Designing a nanobody against ribosomal-protein-alanine N-acetyltransferase

The target is a bacterial ribosomal-protein-alanine N-acetyltransferase: MAFPGELLHNVEIRKMVMADVPVVTALDRAEDPDPWTENIFRHELQLPMSHTLLAFGKREQGDRIAGFITFWMAADEVQLHKIVVSWPVRRRGVARKLFQAMTDQALARNLSRATLEVRRTNEAAVKLYETFGYRVTAVRKGYYDETGEDALIMSAELRPAAKPF

The binder starts as this nanobody: QVQLQESGGGLVQPGGSLRLSCAASGSVSSILIMGWYRQAPGKQRELVAAIRRDLSAGYADSVKGRFTISRDNAKNTVYLQMNSLKPEDTAVYYCTAFLKGSSNQYWGQGTQVTVSS

In silico complex, binder last:
């Protein structure tokens, strides 16, 4: 059953824990053309630079996963590695909420740069990232193994404009 | 399929340095993450450092500031520079790789690092 209701007011974000691995893996397999295995998600949880946040719709009968985002924060950079939103709740702001949560964590750590790779043909994601100040900085030919599709490398400066004071 | 070959282990005094190398061969274009784990006698294998194809790197707390992982994508080789070595760093160090789309985690045979006077 899809998550009913408006964007954002029925969705909460929290950190992934090991008990979430089966449901995250199942969502990834269902929604991403190039899914990760359970072992990859377990390994990410053991890496101190790796962070995965889940979005849940709240319900009396138990929360339902709406999406997740996996990113690394290391050195002076945040790097998005995967973002997945359940098909029934796409276009309801879950992806934006997850992306904003990643960005907020990067800003709280004073990281100055952000990067990601996105399928050239994923116009909706490209437009979303452009609203966060990302720009295409490179193209990697044949990056996505399953389709042979090219990736756009998009980057942003994260810091608010420095105060001249 | 990926084969991993470690080198660079040995005996070193406390405060010394070593550089480990791990060369990958086989289906190297599908490697998502490479890393180093270590196992001391009687202990569980533990993460040391990991690095992705785009060179994003991270470390266990016990080695931050002393160890540096790096990766040469042209040579399909990952390195671990270990500085300020302590006796508690003594272990067999294993190179590992995770491939995109595979449930297998690949391991090298390990290289011994011994920190002792």
């Amino acid at each position: 059953m899809a998550f009913p209701g408006e964007l954002l007011h029925n969705v909460e974000i929290r950190k992934m824990v090991m008990a979430d691995v089966p449901v995250v893996t199942a969502l990834d397999r269902a929604e991403d053309p190039d899914p990760w295995t359970e072992n990859i998600f377990r390994h990410e949880l053991q890496l101190p630079m790796s962070h995965t946040l889940l979005a849940f719709g709240k319900r009396e009968q138990g929360d339902r996963i709406a999406g997740f985002i996996t990113f690394w924060m290391a050195a002076d950079e945040v790097q998005l590695h995967k973002i997945v939103v359940s098909w029934p709740v796409r276009r309801r702001g879950v992806a934006r909420k997850l992306f904003q949560a990643m960005t907020d964590q990067a800003l709280a750590r004073n990281l100055s740069r952000a990067t990601l790779e996105v399928r050239r043909t994923n116009e909706a994601a490209v437009k979303l990232y452009e609203t966060f100040g990302y720009r295409v900085t490179a193209v990697r030919k044949g990056y996505y193994d399953e389709t042979g599709e090219d990736a756009l490398i998009m980057s942003a400066e994260l810091r608010p404009a420095a105060k001249p004071f | 399929q990926v084969q991993l070959q470690e080198s660079g282990g040995g005996l070193v005094q406390p405060g010394g340095s070593l550089r480990l190398s791990c060369a990958a061969s086989g289906s190297v274009s599908s490697i998502l993450i490479m890393g180093w784990y270590r196992q001391a006698p009687g202990k569980q294998r533990e993460l040391v450092a990991a690095i992705r194809r785009d060179l994003s790197a991270g470390y266990a707390d016990s080695v931050k500031g002393r160890f540096t992982i790096s990766r040469d994508n042209a040579k399909n080789t990952v390195y671990l520079q270990m500085n300020s070595l302590k006796p508690e760093d003594t272990a067999v160090y294993y190179c590992t790789a995770f491939l995109k789309g595979s449930s297998n985690q690949y391991w090298g045979q390990g290289t011994q690092v011994t920190v002792s006077s």

The site includes a target helix carrying N39, I40, R42, H43 and E44, strand residues such as W72, Q79 and H81, and loops bearing W36 and the acidic D34, D145 and E146. The nanobody meets it with its three binding loops, CDR1 to CDR3, and part of its framework. Residues are numbered sequentially along each chain, not by an antibody scheme. All structures and changes in binding described here are computed, not measured.

What does S102E, in CDR3, do to the starting design? Predicted affinity rises, and the mutation is kept. Both serine and glutamate only graze the target's T37, so the contacts do not explain the gain.

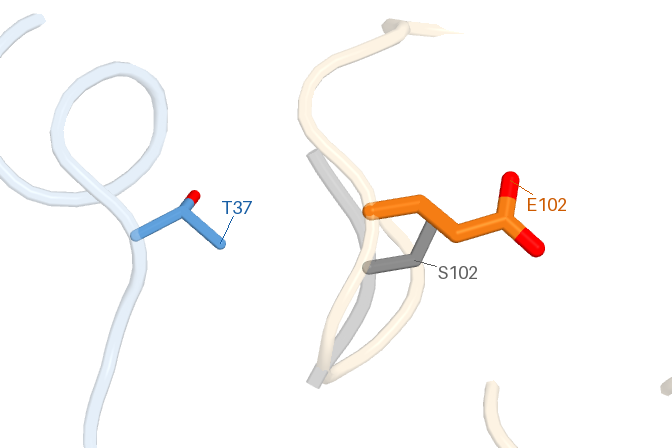
S102E beside target T37, with the old side chain in gray, the new one in orange and the target in blue. The close-ups each come from a single predicted structure, whose polar contacts are dashed; only those that persist from model to model count as bonds in the text.

What about S103D, next door? The calculation favors it, so it is carried forward too. Serine hydrogen bonds to target N39 through its backbone. Aspartate keeps that bond, adds hydrogen bonds to target T37 and the backbone of N39, and rests against both residues. A short carboxylate probably suits the hydrogen bond donors near the start of this helix.

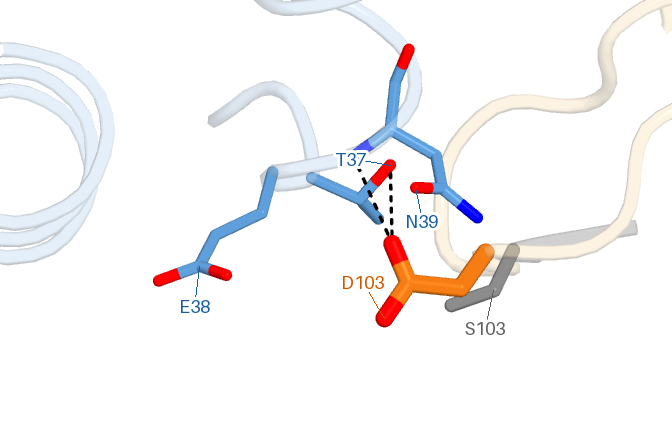
S103D with target T37, E38 and N39.

How does R52H + D54S + F98L + Q105T fare? It is a better predicted binder and becomes the best design so far. In CDR2, H52 stays against target W72 and H81, though it gives up arginine's salt bridge to E44, hydrogen bond to H81 and contact with W36. D54S removes a negative charge from beside target E117. In CDR3, L98 still covers target I40 and H43, and T105 gains a hydrogen bond to target N39. Relief of repulsion and the new bond may outweigh the losses, which extend to some polar contacts of binder K100 and D103, but no single mutation can be credited.

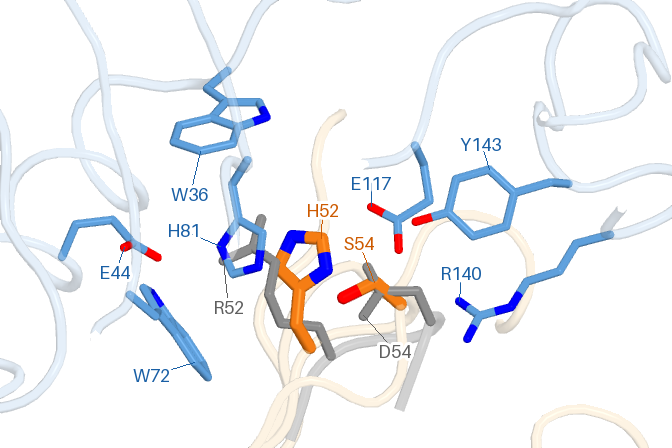
R52H + D54S among target residues including E44, W72, H81 and E117.

What follows from R53S + G101R + N104Y? This step is predicted to stabilize the complex, and all three mutations stay. Binder position 53 trades a salt bridge with target D145 and packing against Y143 for a hydrogen bond to Y143. Where glycine offered almost nothing, R101 forms salt bridges with target D34 and E146, while binder position 104 remains marginal. Pairing arginine with the acidic loops is a tempting explanation, though this step does not isolate it.

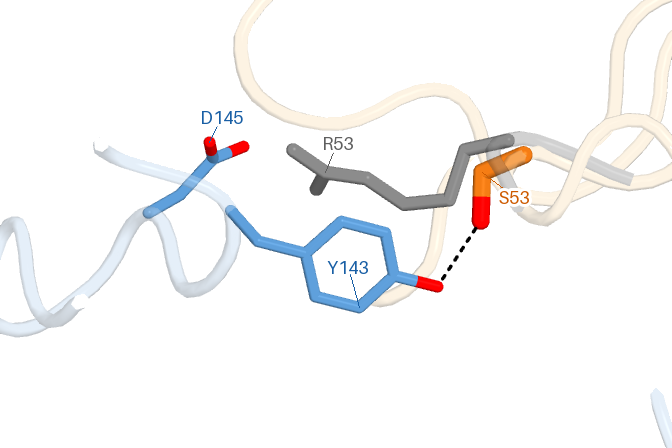
R53S with target Y143 and D145.

Which way does S30G + S54N + L98D + Y104E move the prediction? Predicted affinity falls, and the set is dropped. G30 loses serine's hydrogen bonds to target D145, N54 keeps a bond to target H81, and E104 hardly reaches the target. D98 hydrogen bonds to target N39 and H43 but leaves I40. Putting a charge where leucine met a hydrophobic side chain may cost more than those bonds repay.

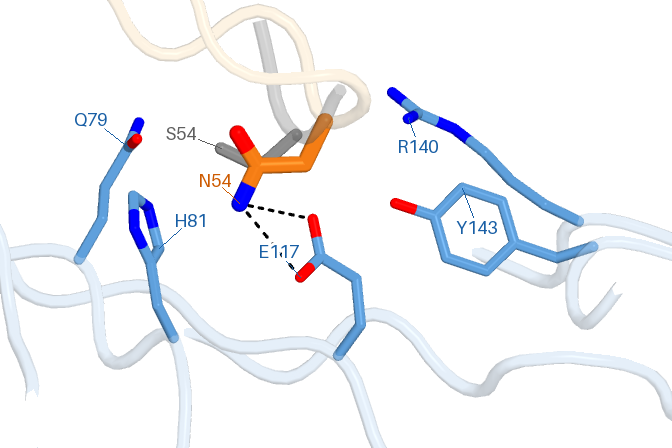
S54N near target Q79, H81 and E117.

And S30G alone? Predicted affinity is about unchanged, so serine stays. The hydrogen bonds to target D145 vanish again, which suggests they are worth little, perhaps because water can replace them. It also points to the other mutations as the source of the previous setback.

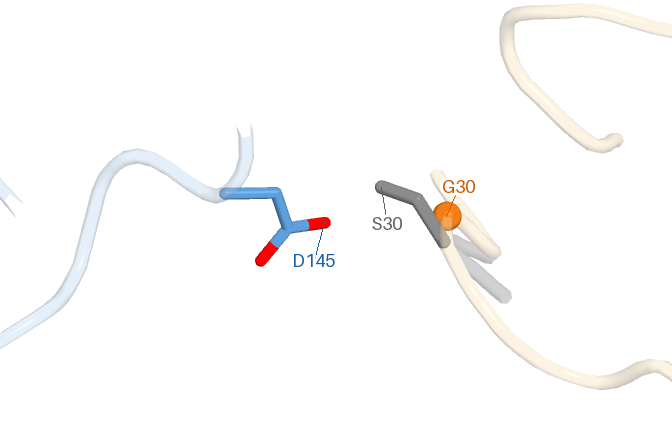
S30G beside target D145.

What does the calculation make of L55D + A57V + R101N? It shows no real preference, and the best design so far stands. D55 gains a salt bridge to target R140, V57 remains at the fringe, and N101 loses the bridges to target D34 and E146. Either gain and loss cancel, or binder R101 matters less than its contacts suggest.

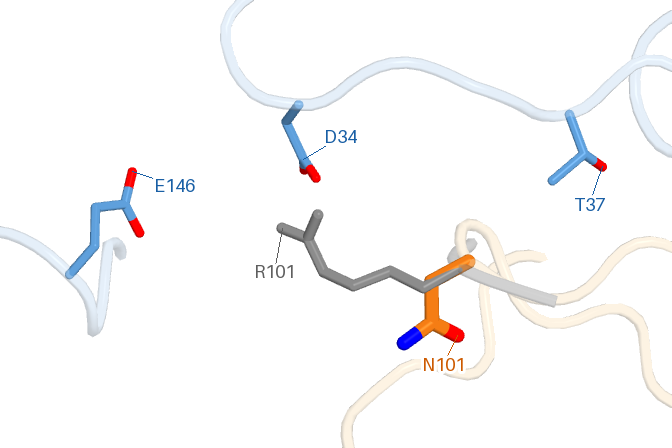
R101N with target D34, T37 and E146.

How does the complex respond to L32N, in CDR1? The mutation is predicted to destabilize it greatly and is discarded. Leucine lies against target W36 and I40, whereas asparagine reaches only I40. Binder K100 also loses W36, and binder A50 and S54 lose packing of their own. Since asparagine is similar in size but polar, this patch appears to need a hydrophobic partner.

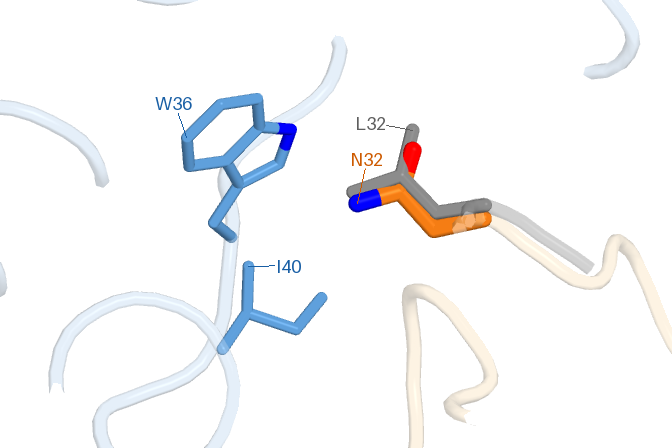
L32N with target W36 and I40.

What happens with L99I, in CDR3? Predicted binding holds about level, and leucine is retained. Either isomer only brushes target I40, so the branching has little to act on. A new backbone hydrogen bond from binder E102 to target T37 brings no evident benefit.

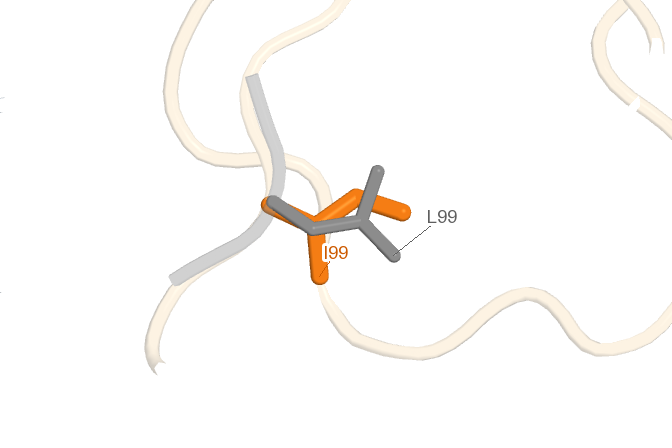
L99I, with no target residue near enough to be drawn.

Where does S30K + L32Y + I33G + R101M lead? It gives a much poorer predicted binder and is set aside. K30 forms a salt bridge with target D145, and Y32 keeps target W36 and I40 while adding a hydrogen bond to E44. However, G33 no longer touches target W72, M101 forfeits arginine's salt bridges, and binder Y37 and S54 lose their hydrogen bonds to target H43 and H81. A bulkier residue next to a flexible glycine may disturb the fit, although the blame cannot be divided.

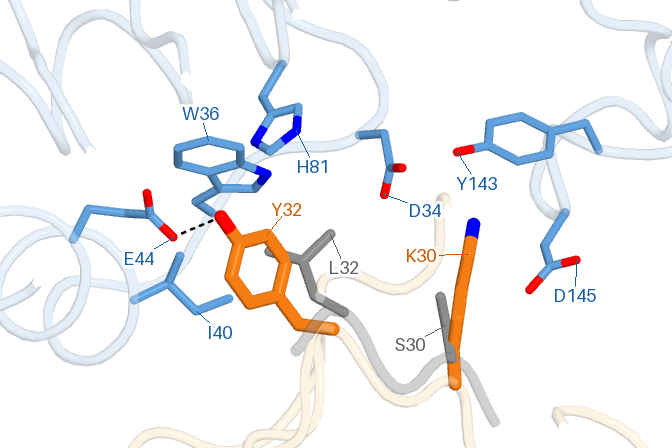
L32Y + S30K among target residues including W36, I40, E44 and D145.

What is the effect of L98N? The calculation disfavors it, so leucine remains. Asparagine touches target H43 and hydrogen bonds to it, but loses I40, just as aspartate did. With only one mutation involved, there is firmer reason to infer that hydrophobic contact here is worth more than an added hydrogen bond.

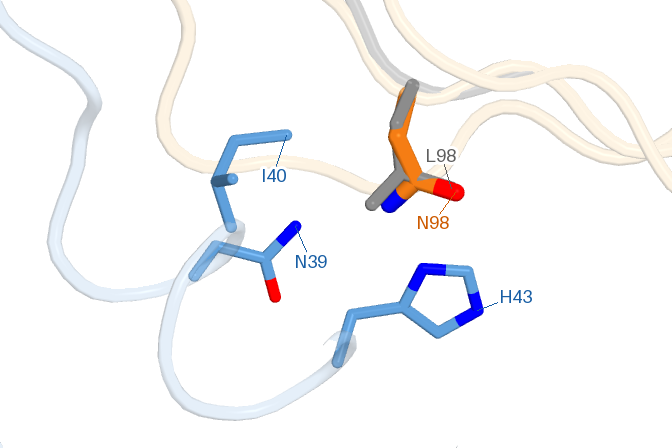
L98N with target N39, I40 and H43.

How does S30G + H52F + S53Y + S54N compare with the best design so far? It is a roughly equal predicted binder and is not adopted. F52 adds contact with target W36, Y53 leans on target Y143 in place of hydrogen bonding to it, and N54 adds a bond to target E117. G30 again releases target D145. Taken together, the larger CDR2 side chains seem tolerated without offering a net gain.

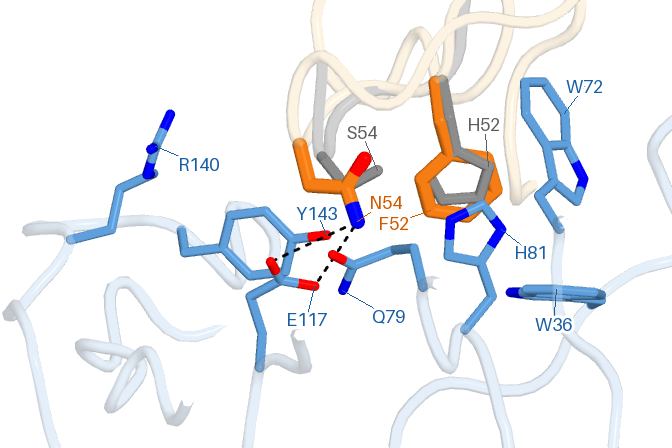
S54N + H52F near target W36, W72, Q79, H81 and E117.

What comes of A50Y + S53V + E102N? Predicted affinity falls sharply, and none of the three is kept. Y50 retains alanine's contact with target L47 and hydrogen bonds to target H43, while binder Y37 loses its own bond to that histidine. V53 cannot make serine's bond to target Y143. N102 stays peripheral but removes the glutamate favored earlier. The large tyrosine may displace an existing partner of target H43, though any of these mutations could contribute.

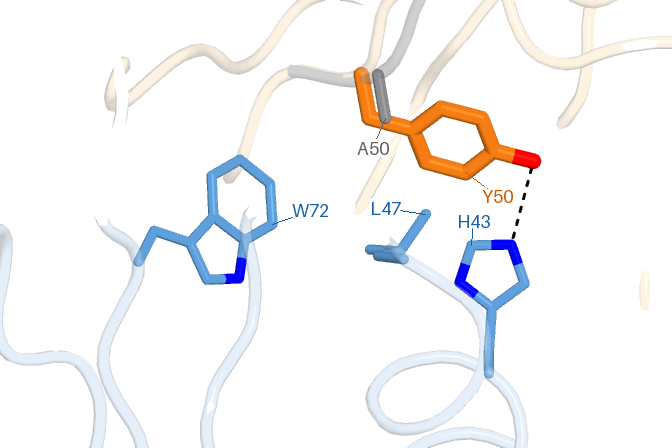
A50Y with target H43, L47 and W72.

What about S30D + S54Q + R101N? The calculation is essentially indifferent, so nothing is carried forward. D30 brings a like charge near target D145, Q54 exchanges serine's bond to target H81 for bonds to Q79 and L80, and N101 again gives up the salt bridges. Compensation is possible, but another neutral result with R101N suggests that the arginine is not essential.

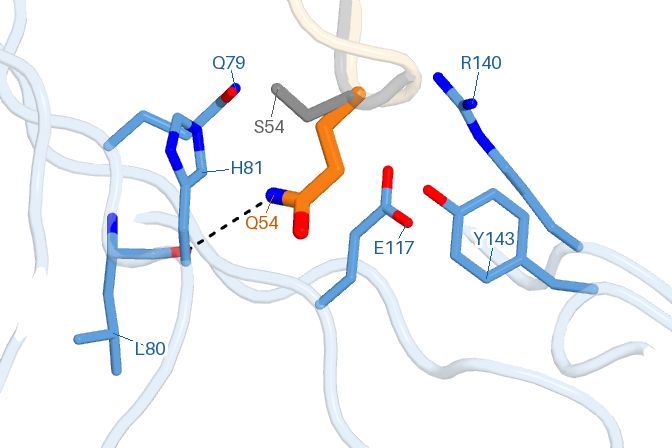
S54Q near target Q79, L80, H81 and E117.

How does S30H + Y59D + L98I + D103F turn out? It is strongly disfavored by the calculation and is dropped. H30 still bonds to target D145, D59 is scarcely in contact, and I98 preserves the packing against target I40 and H43. The clearest change is at binder position 103. Here aspartate has a salt bridge to target R42 as well as its bond to the N39 backbone, and phenylalanine keeps only the contact with target T37. That loss is the likeliest cause and agrees with the gain from S103D, though it is not tested alone.

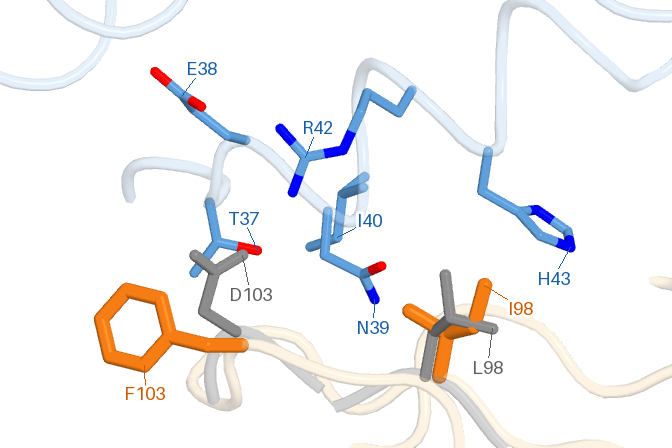
D103F + L98I among target residues including T37, N39, I40, R42 and H43.

The best design overall carries S102E + S103D + R52H + D54S + F98L + Q105T + R53S + G101R + N104Y. It is a far better predicted binder than the start, and its interface is modelled with confidence.

Its sequence is: QVQLQESGGGLVQPGGSLRLSCAASGSVSSILIMGWYRQAPGKQRELVAAIHSSLSAGYADSVKGRFTISRDNAKNTVYLQMNSLKPEDTAVYYCTALLKREDYTYWGQGTQVTVSS

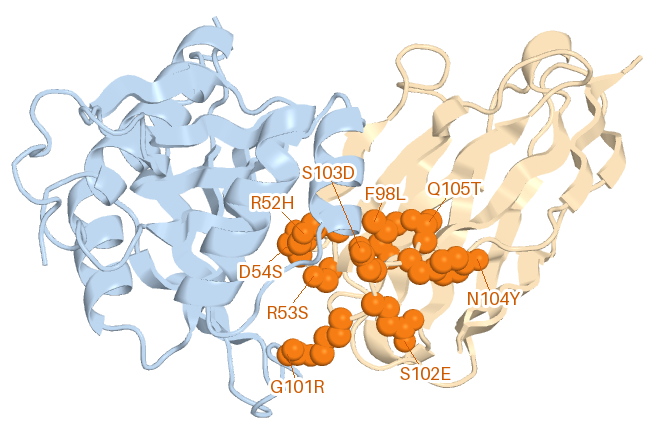
The final complex, with the target in pale blue, the binder in pale orange and the side chains that differ from the start as orange spheres.

What, then, does this target want from a binder? The predictions favor hydrophobic side chains at binder position 32, against target W36 and I40, and at position 98, against target I40 and H43. Leucine serves at both. They also favor aspartate at binder position 103, facing target T37, N39 and R42, and glutamate at 102, for reasons the contacts leave open. Single mutations support all four preferences.

Less directly, the predictions favor keeping binder I33 and a ring at 52 against target W72, an uncharged polar residue at 54 near target E117, and a small residue at 50 that leaves binder Y37 bonded to target H43. Binder T105 supplies a hydrogen bond to target N39, and binder K100 and R101 complement the acidic loops, although R101 appears replaceable, as do binder S30 and L99. The main things to avoid are small polar replacements for the leucines at 32 and 98 and, probably, glycine at 33 or a bulky aromatic at 50 or 103. In these predictions, a new hydrogen bond does not make up for lost hydrophobic packing on the target's helix.